# Shaping an antibody Fv against a DUF1508 protein

The starting design was an antibody Fv set against a DUF1508 domain-containing protein from Conchiformibius steedae. Its VH loops lay over the target's C-terminal tail and neighbouring strands, while VL reached the N-terminus and a hydrophobic patch on the strands. All structures and binding effects here were predicted rather than measured, and they may be mistaken.

Target sequence: MNMQRFSLCAADGTHLGFLVTDAPTRGVAETGVCAFKAAETAEDAHAAAHARLAWLAQHAQSWQWSGDAVRVCDAAGDTVAQVRGGYLHSGGFDFILNDLTGVL

Starting design: VH: EVQLVESGPALVKPTQTLTLTCSFSGFSFSSERVVVSWIRQPPGKALEWLALIYDKPRFVYITYSSSLKTRLTISKDTSKSQVVLTMTNMDPVDTATYYCARTEHDTTDGEAAFYLWGRGTLVTVSS VL: QPVLTQPPSASGTPGQRVTISCSGSSSDIAGTYVSWYQQVPGTAPKLLIYGDNKRHSGVPDRFSGSKSATSASLAISGLQSEDEADYYCAAVGTDFEAGPVFGGGTKLTVL

Here is the predicted structure of the unmutated complex.
Amino acid sequence: MNMQRFSLCAADGTHLGFLVTDAPTRGVAETGVCAFKAAETAEDAHAAAHARLAWLAQHAQSWQWSGDAVRVCDAAGDTVAQVRGGYLHSGGFDFILNDLTGVL
Amino acid sequence: EVQLVESGPALVKPTQTLTLTCSFSGFSFSSERVVVSWIRQPPGKALEWLALIYDKPRFVYITYSSSLKTRLTISKDTSKSQVVLTMTNMDPVDTATYYCARTEHDTTDGEAAFYLWGRGTLVTVSS
Amino acid sequence: QPVLTQPPSASGTPGQRVTISCSGSSSDIAGTYVSWYQQVPGTAPKLLIYGDNKRHSGVPDRFSGSKSATSASLAISGLQSEDEADYYCAAVGTDFEAGPVFGGGTKLTVL
């Protein structure tokens, strides 16, 4: 099984962390696994968003389709992030997903 | 047609900083994604990946070989259609042919590979 | 970063089939795609195989690739004297910040 990798970016394009997941293709897989990692450093302007990704790295475990979005869930099954339209939303922060899989 | 050409000094003294330039044509930073890597090969030895830059509108991603990370900087010069590698504190063991190569991927399958290579440039590090 | 291990050498006679292996030092190779490169001495490497088993444009069909959970293989059937070259596998590790890694290379001699 091949994994997808994403850069999670602030609106200004600043790389803040990573998401690795099995490929969430509608009709092929309805659930799967994921992992997050915050970038090693972050500018002060992005410190709170960066900290949210560090929190996701400790709590996020799985994903599932919910309507036209993907829910990221913790061990208890509670939603900790939502992915829609190339964006990840979590804790009041928005992150742009940039696919690294077909690049590296 | 798409081309990559490496340029830089043929001879560098120990402790100096090496600057290499990869010049390209047939693709653009402005509207396309561009992924360029630097790879080196000491004489008679294996290929070693050094660094890459992935560039597209509103996104730049850079990563380095973990063993050489503190000595390497990769950047772009959009106006000249160039990618630049600097490597600090050169040593005779860094004598190698240095290549730039482009990763092209136009599918969602993640089948990245070095589709296009420059001819390479030999850099000798000696007193 | 994963270490990709190749035999340092391989040999065959014209017309034979030769295989070159590429093994990961961990199970990382199962989670990523492998590519293969040919390097004739004195020249830049050329892409042969991408996506484990897909031939790059212009590569003869006597070159083929395969991958199992723990290793990848390049096969050359109908061996020819011009196939004498160095061969490298490459893959990207599964770590978040992983970059490409090359195998140590295999020198193929055509007897």
């Amino acid at each position: 099984m091949n994994m997808q990798r994403f850069s999670l970016c602030a609106a200004d394009g600043t790389h803040l962390g990573f998401l690795v997941t099995d490929a969430p293709t509608r009709g092929v897989a309805e659930t799967g696994v994921c992992a997050f990692k915050a970038a090693e450093t972050a500018e002060d302007a992005h410190a709170a968003a960066h900290a949210r990704l560090a929190w996701l790295a400790q709590h996020a475990q799985s994903w599932q389709w919910s309507g036209d979005a993907v829910r990221v869930c913790d061990a208890a099954g509670d939603t900790v992030a939502q992915v829609r339209g190339g964006y990840l939303h979590s804790g009041g922060f928005d992150f742009i997903l940039n696919d690294l899989t077909g690049v590296l | 047609e798409v081309q990559l050409v490496e340029s830089g000094p043929a001879l560098v003294k120990p402790t100096q900083t090496l600057t290499l330039t990869c010049s390209f044509s047939g693709f653009s930073f402005s509207s396309e994604r561009v992924v360029v890597s630097w790879i080196r090969q000491p004489p008679g030895k294996a290929l070693e990946w050094l660094a890459l830059i992935y560039d597209k509108p509103r996104f730049v991603y850079i990563t380095y070989s973990s063993s050489l990370k503190t000595r390497l900087t990769i950047s772009k010069d959009t106006s000249k259609s160039q990618v630049v590698l600097t490597m600090t504190n050169m040593d005779p063991v860094d004598t190698a042919t240095y290549y730039c190569a482009r990763t092209e991927h136009d599918t969602t399958d993640g089948e990245a590979a070095f589709y296009l290579w420059g001819r390479g440039t030999l850099v000798t590090v000696s007193s | 970063q994963p270490v990709l291990t190749q035999p340092p050498s391989a040999s065959g006679t014209p017309g034979q089939r030769v295989t070159i292996s590429c093994s990961g030092s961990s199970s990382d190779i199962a989670g990523t795609y492998v590519s293969w490169y040919q390097q004739v001495p004195g020249t830049a490497p050329k892409l042969l195989i991408y996506g484990d088993n897909k031939r790059h444009s212009g590569v003869p069909d006597r070159f083929s690739g395969s991958k199992s959970a723990t290793s990848a293989s390049l096969a050359i059937s109908g061996l020819q004297s011009e196939d004498e070259a160095d061969y490298y596998c490459a893959a990207v590790g599964t770590d978040f910040e992983a970059g490409p890694v090359f195998g140590g290379g295999t020198k193929l001699t055509v007897l």

Numbering runs sequentially along each chain, without an antibody numbering scheme. Residues marked VH or VL belong to the binder, and unmarked ones to the target. Each candidate was built on the baseline, the best design up to that point, and compared with it.

## VH Lys56→Ile, VH Tyr61→Leu, VL Phe96→Trp

VH Lys56 hydrogen-bonded to Asn98, and VH Tyr61 lay against His15, Phe18, Leu100 and Leu104. VL Phe96 covered the patch formed by Phe18, Val20, Ala35, Phe36 and Lys37. As a result of these swaps, predicted affinity decreased.

Tryptophan still covered the patch, but isoleucine could not bond to Asn98, leucine missed Leu104, and two VL backbone bonds to Arg5 disappeared. The lost polar contacts may have been costly.

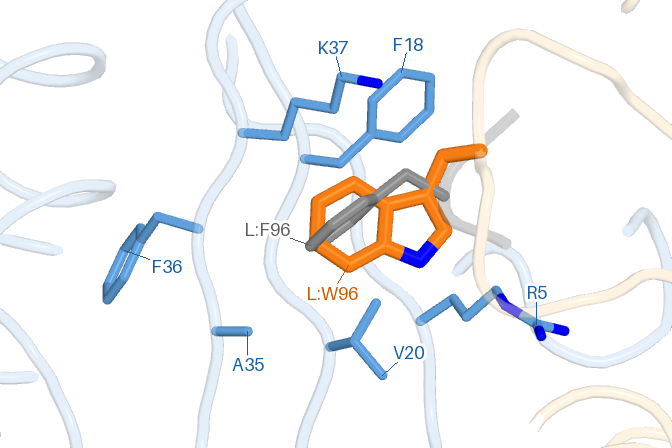
VL Phe96→Trp beside Phe18, Val20 and Lys37, with the old side chain gray, the new one orange and target residues blue. Throughout, dashed lines are the polar contacts of just the one model drawn; a bond that most other predictions lack is treated as absent in the text.

## VH Thr103→Asn, VH Gly110→Glu, VL Gly31→His

The old residues only grazed the target: VH Thr103 at Val103, VH Gly110 at Thr101 and Gly102, and VL Gly31 at Met1 through Met3. Versus the baseline, this candidate was probably the stronger binder in the model, and all three swaps were carried forward.

VL His31 hydrogen-bonded to the Met1 backbone and paired main chain to main chain with Met3, while both VH positions stayed peripheral. Securing the N-terminus was a plausible explanation, though no swap was tested alone.

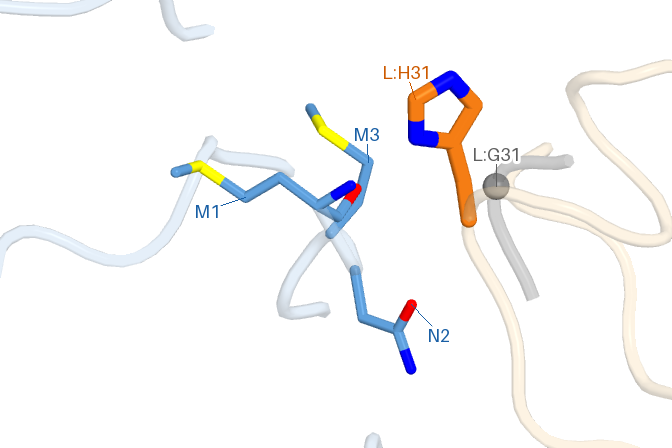
VL Gly31→His beside Met1, Asn2 and Met3.

## VH Leu52→Phe, VH Tyr61→Ala, VH Ala112→Pro

VH Leu52 rested on Leu104, VH Tyr61 on His15, Phe18 and Leu100, and VH Ala112 on Val103 and Leu104. The prediction for this trio was that binding went down sharply.

No reliable complex emerged. Removing an aromatic ring while adding bulk and rigidity beside the tail may have spoiled the fit.

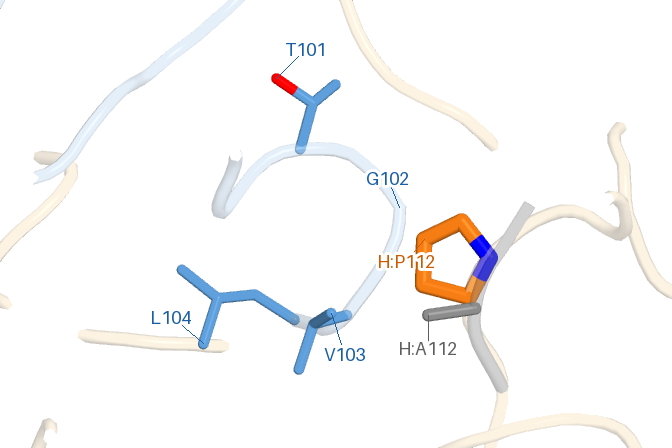
VH Ala112→Pro laid onto the earlier design's pose, near Thr101 through Leu104.

## VH Arg58→Tyr, VH Ala112→Thr, VL Gly93→Leu

VH Arg58 brushed Asp12 and Gly13, VH Ala112 met the tail, and the VL Gly93 backbone bonded to Arg5. With these swaps, modelled affinity fell.

Threonine added a bond to the Val103 backbone, and tyrosine only skimmed Gly13. However, VL Leu93 and VL Ala98 no longer bonded to Arg5, suggesting that leucine had disturbed CDR-L3.

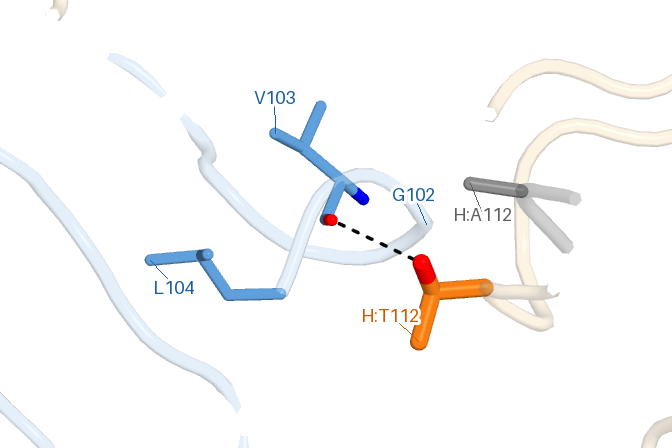
VH Ala112→Thr beside Gly102, Val103 and Leu104.

## VH Lys56→Gln, VL Tyr33→Phe, VL Gly93→Asp

VH Lys56 bonded to Asn98, VL Tyr33 leaned on Asn2, and VL Gly93 bonded to Arg5. Predicted binding deteriorated after these swaps.

Phenylalanine kept the Asn2 contact, but glutamine hardly reached Asn98 and aspartate made no lasting contact. VL His31 also lost its pairing with Met3, so several small polar losses probably added up.

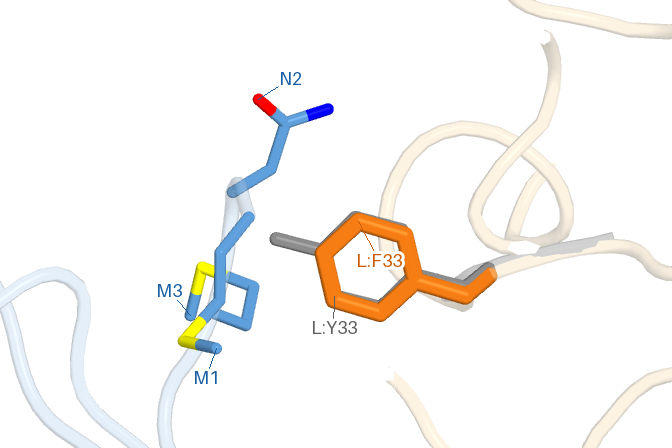
VL Tyr33→Phe near Met1, Asn2 and Met3, with the old binder laid onto the new pose.

## VH Tyr61→Ile, VH Ala112→Pro, VL Thr94→Val

VH Tyr61 touched His15, Phe18 and Leu100, VH Ala112 the tail, and VL Thr94 Met3. The prediction classed this candidate as strongly affinity-reducing.

The complex could not be modelled with confidence. As in the earlier candidate with VH Pro112, the VH Tyr61 ring had also gone, so their effects could not be separated.

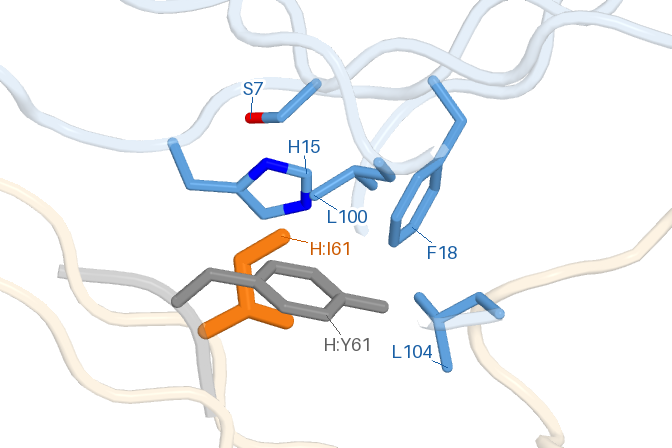
VH Tyr61→Ile near His15, Phe18, Leu100 and Leu104.

## VH Tyr54→Arg, VH Asp109→Glu, VL Phe96→Trp

VH Tyr54 lay on Leu100 and Val103, and VH Asp109 had no stable partner. VL Phe96 covered its patch and, in this baseline, bonded to Arg5 through its backbone. These swaps brought a large decrease in computed affinity.

Arginine bonded to Asn98 and the Asp99 backbone, but it left Leu100, and VH Lys56 lost Asn98. Tryptophan lost the Arg5 bond, and glutamate remained unengaged. A charge may have been a poor replacement for a ring beside the hydrophobic tail.

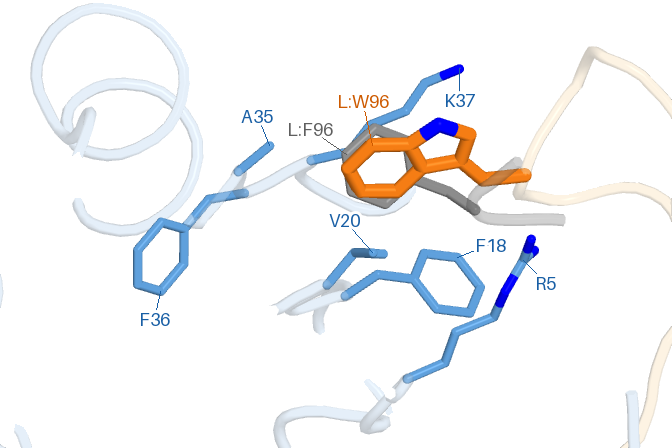
VL Phe96→Trp beside Arg5, Phe18, Val20 and Lys37.

## VH Phe59→Asn, VH Ala112→Gly, VL Ala98→Lys

VH Phe59 sat on Ser7, Cys9 and Asn98, VH Ala112 touched the tail, and the VL Ala98 backbone bonded to Arg5. Against the baseline, this candidate was predicted to be much the weaker binder.

No trustworthy pose was found. Asparagine offered less packing surface and lysine may have repelled Arg5, but neither idea could be checked.

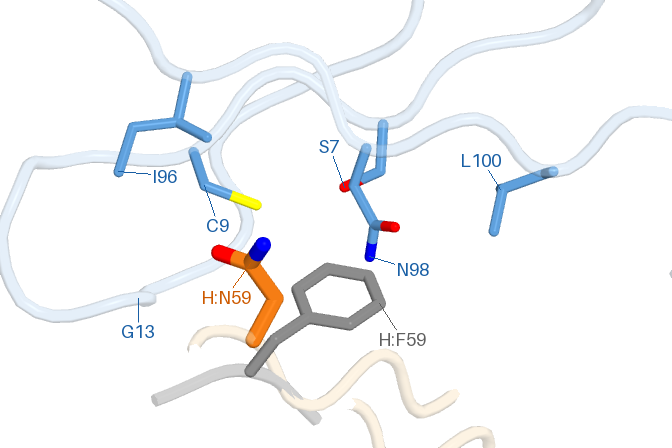
VH Phe59→Asn near Ser7, Cys9, Asn98 and Leu100.

## VH Arg58→Phe, VH Phe59→Lys, VH Tyr61→Thr

VH Arg58 skirted Asp12 and Gly13, while VH Phe59 and VH Tyr61 spread over the surface around Cys9 and Phe18. Here, computed binding went down steeply.

The binder's placement became uncertain. A new ring at the margin presumably could not replace two well-packed ones.

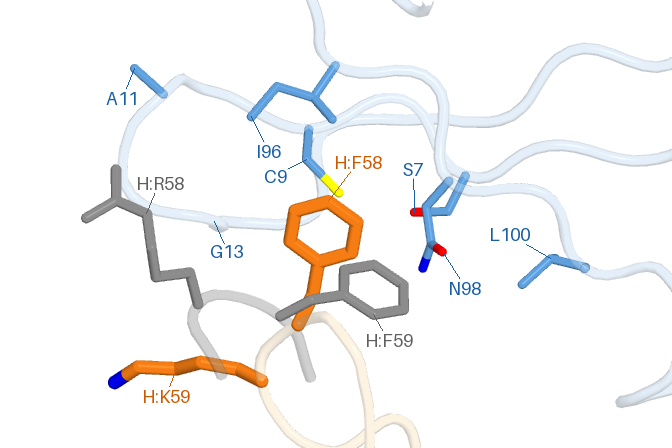
VH Phe59→Lys and VH Arg58→Phe near Ser7, Cys9, Gly13 and Asn98.

## VL Thr94→Glu, VL Phe96→His, VL Glu97→Asp

VL Thr94 touched Met3, VL Phe96 covered the patch, and VL Glu97 lay on Phe18 and formed a salt bridge with Lys37. With these swaps, predicted affinity stayed about where it was, and the baseline was kept.

The loop traded partners. VL Glu94 made a backbone bond to Lys37, and histidine bonded to the Ala38 backbone and touched Glu40, while aspartate sat near that like charge. The Arg5 bonds vanished, but these new contacts and added VH packing on the tail may have compensated.

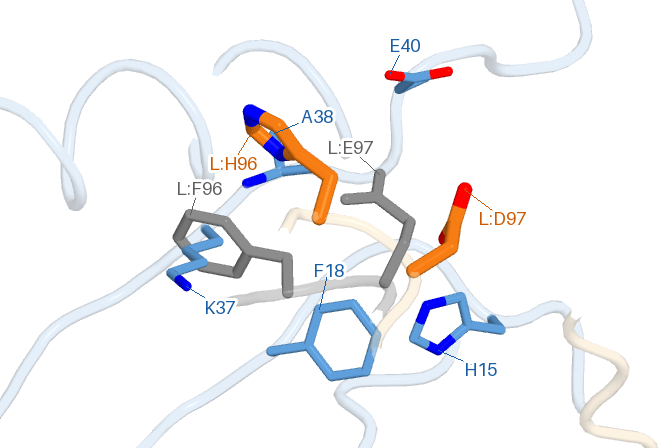
VL Phe96→His and VL Glu97→Asp near Phe18, Lys37, Ala38 and Glu40, with the old binder laid onto the new pose.

## VH Lys56→Ala, VL His31→Tyr, VL Phe96→Glu

These residues held Asn98, the N-terminal backbone and the hydrophobic patch, respectively. Modelled binding deteriorated greatly after the swaps.

Alanine lost Asn98, tyrosine merely brushed the N-terminus, and glutamate kept only Phe18 and Lys37. The VL Glu97 salt bridge also broke. Weakening three sites together likely explained the size of the drop.

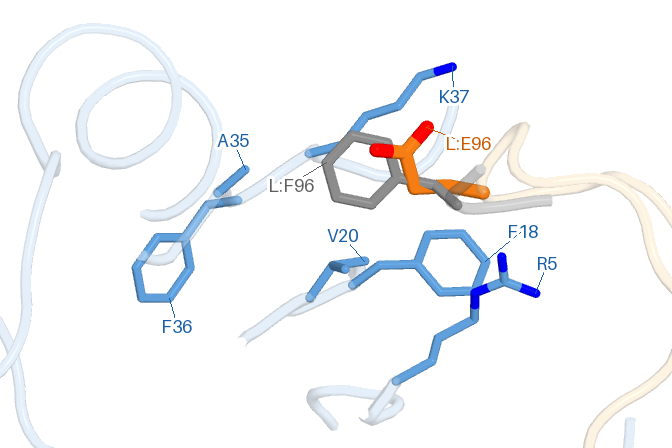
VL Phe96→Glu beside Phe18, Val20 and Lys37.

## VH Arg58→Gly, VH Glu110→Ala, VL Phe96→His

VH Arg58 lightly touched Asp12 and Gly13, VH Glu110 grazed Gly102, and VL Phe96 covered the patch. This combination was classed as affinity-reducing in the model.

Both VH positions remained marginal. Histidine stayed on the patch but lost Phe36 and the Arg5 bond. Unlike the earlier histidine here, it found no new partner, which may explain the difference.

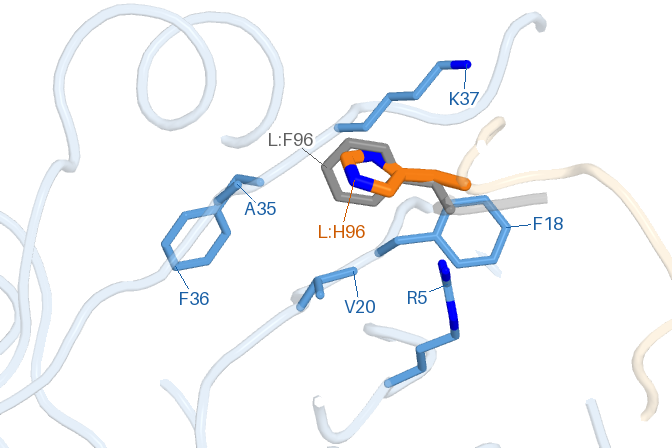
VL Phe96→His beside Arg5, Phe18, Val20 and Phe36.

## VL Tyr33→Met, VL Gly93→Asp, VL Phe96→Tyr

VL Tyr33 touched Asn2, VL Gly93 bonded to Arg5, and VL Phe96 both bonded to Arg5 and filled the patch. As a result of these swaps, expected affinity decreased markedly.

Methionine and aspartate preserved the old contacts, but tyrosine lost Ala35, Phe36 and Arg5, and two contacts with Met3 disappeared. The added hydroxyl may have fitted poorly, although the contacts did not fully explain so large a loss.

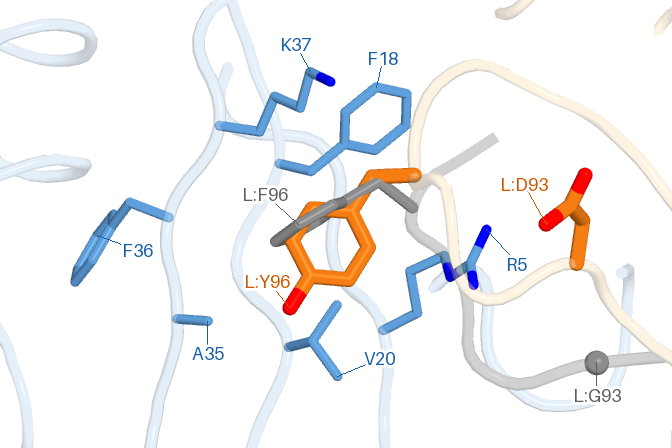
VL Phe96→Tyr and VL Gly93→Asp near Arg5, Phe18, Ala35 and Phe36.

## VH Val35→Ala, VH Glu111→Pro, VH Ala112→Gly

VH Val35 touched Val103, VH Glu111 grazed Gly102, and VH Ala112 rested on Val103 and Leu104. Versus the baseline, this candidate was predicted to be a far stronger binder, and all three swaps were carried forward.

VH Ala35 kept Val103, and proline only skimmed the tail. VH Gly112 made a main-chain bond with Thr101, while VH Asn103 now packed against Val103 and bonded to its backbone. Smaller side chains and a reshaped CDR-H3 may have seated the tail better. VH Gly112 had also appeared in a much weaker prediction, so the credit belonged to the combination.

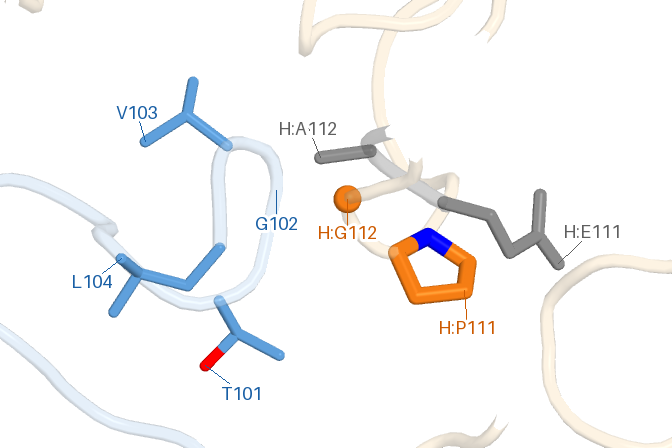
VH Ala112→Gly and VH Glu111→Pro beside Thr101 through Leu104.

## VH Phe59→Leu, VH Asn103→Val, VH Glu110→His

VH Phe59 covered Ser7, Cys9, Asn98 and Leu100, VH Asn103 held Val103, and VH Glu110 brushed Gly102. For this set, predicted binding went down heavily.

No dependable pose remained. Losing both the flat ring and the hydrogen-bonding amide was a possible cause.

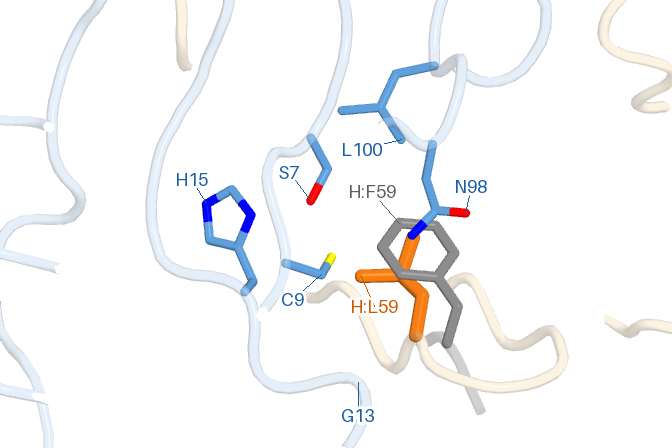
VH Phe59→Leu near Ser7, Cys9, Asn98 and Leu100.

## VH Asn103→Thr, VL Phe96→Ser, VL Glu97→Met

VH Asn103 held Val103, VL Phe96 covered the patch, and VL Glu97 paired with Lys37 while lying near Glu40. With these swaps, computed affinity fell.

Threonine kept the hydrogen bond but not the packing, serine left the patch, and methionine touched Phe18 and Lys37 without a salt bridge. These losses probably outweighed any relief of repulsion from Glu40.

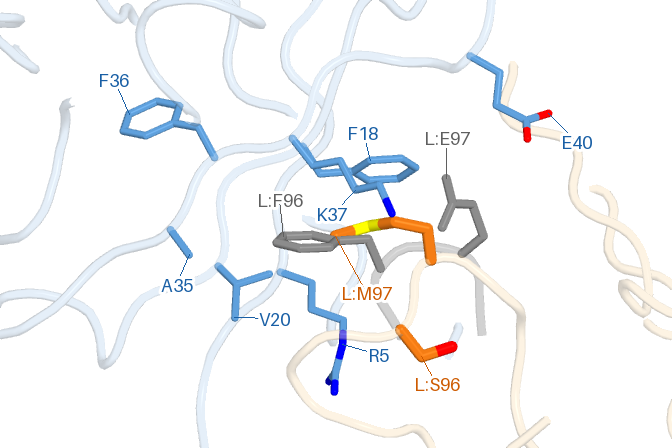
VL Phe96→Ser and VL Glu97→Met near Phe18, Val20, Lys37 and Glu40.

## The resulting design

The best design combined VH Val35→Ala, VH Thr103→Asn, VH Gly110→Glu, VH Glu111→Pro, VH Ala112→Gly and VL Gly31→His. It was predicted to bind far better than the start, with a confidently modelled interface.

Final design: VH: EVQLVESGPALVKPTQTLTLTCSFSGFSFSSERVAVSWIRQPPGKALEWLALIYDKPRFVYITYSSSLKTRLTISKDTSKSQVVLTMTNMDPVDTATYYCARNEHDTTDEPGAFYLWGRGTLVTVSS VL: QPVLTQPPSASGTPGQRVTISCSGSSSDIAHTYVSWYQQVPGTAPKLLIYGDNKRHSGVPDRFSGSKSATSASLAISGLQSEDEADYYCAAVGTDFEAGPVFGGGTKLTVL

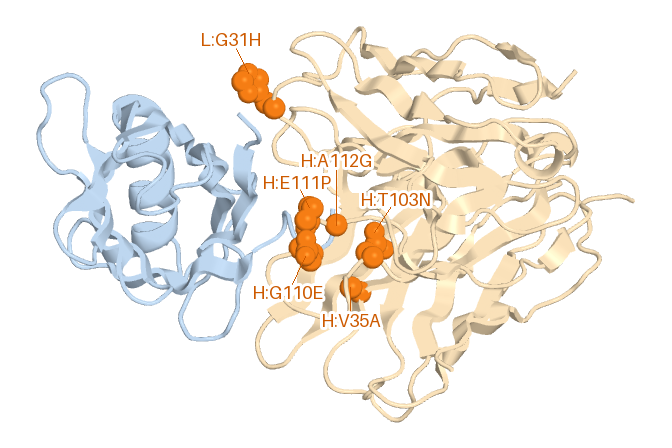
The whole final complex, with the target pale blue, the binder pale orange and side chains that differ from the start as orange spheres.

## What this target wants from a binder

Because swaps always came in threes, single-position preferences remained inferences. At the tail, the predictions favored small residues at VH 35 and 112, with VH Pro111 and VH Asn103, and hydrogen bonds to the Thr101 and Val103 backbone. In CDR-H2 they favored aromatic rings at VH 54, 59 and 61, and VH Lys56 reaching Asn98.

On the VL side, they favored His31 against the target's N-terminal backbone, a CDR-L3 with glycine at 93 and backbone bonds to Arg5, phenylalanine at 96 on the hydrophobic patch, and glutamate at 97 opposite Lys37. One rearranged, more polar CDR-L3 did about as well, but none did better.

The predictions argued against removing the CDR-H2 rings, putting proline at VH 112, or giving up patch coverage and Arg5 bonds without replacement contacts.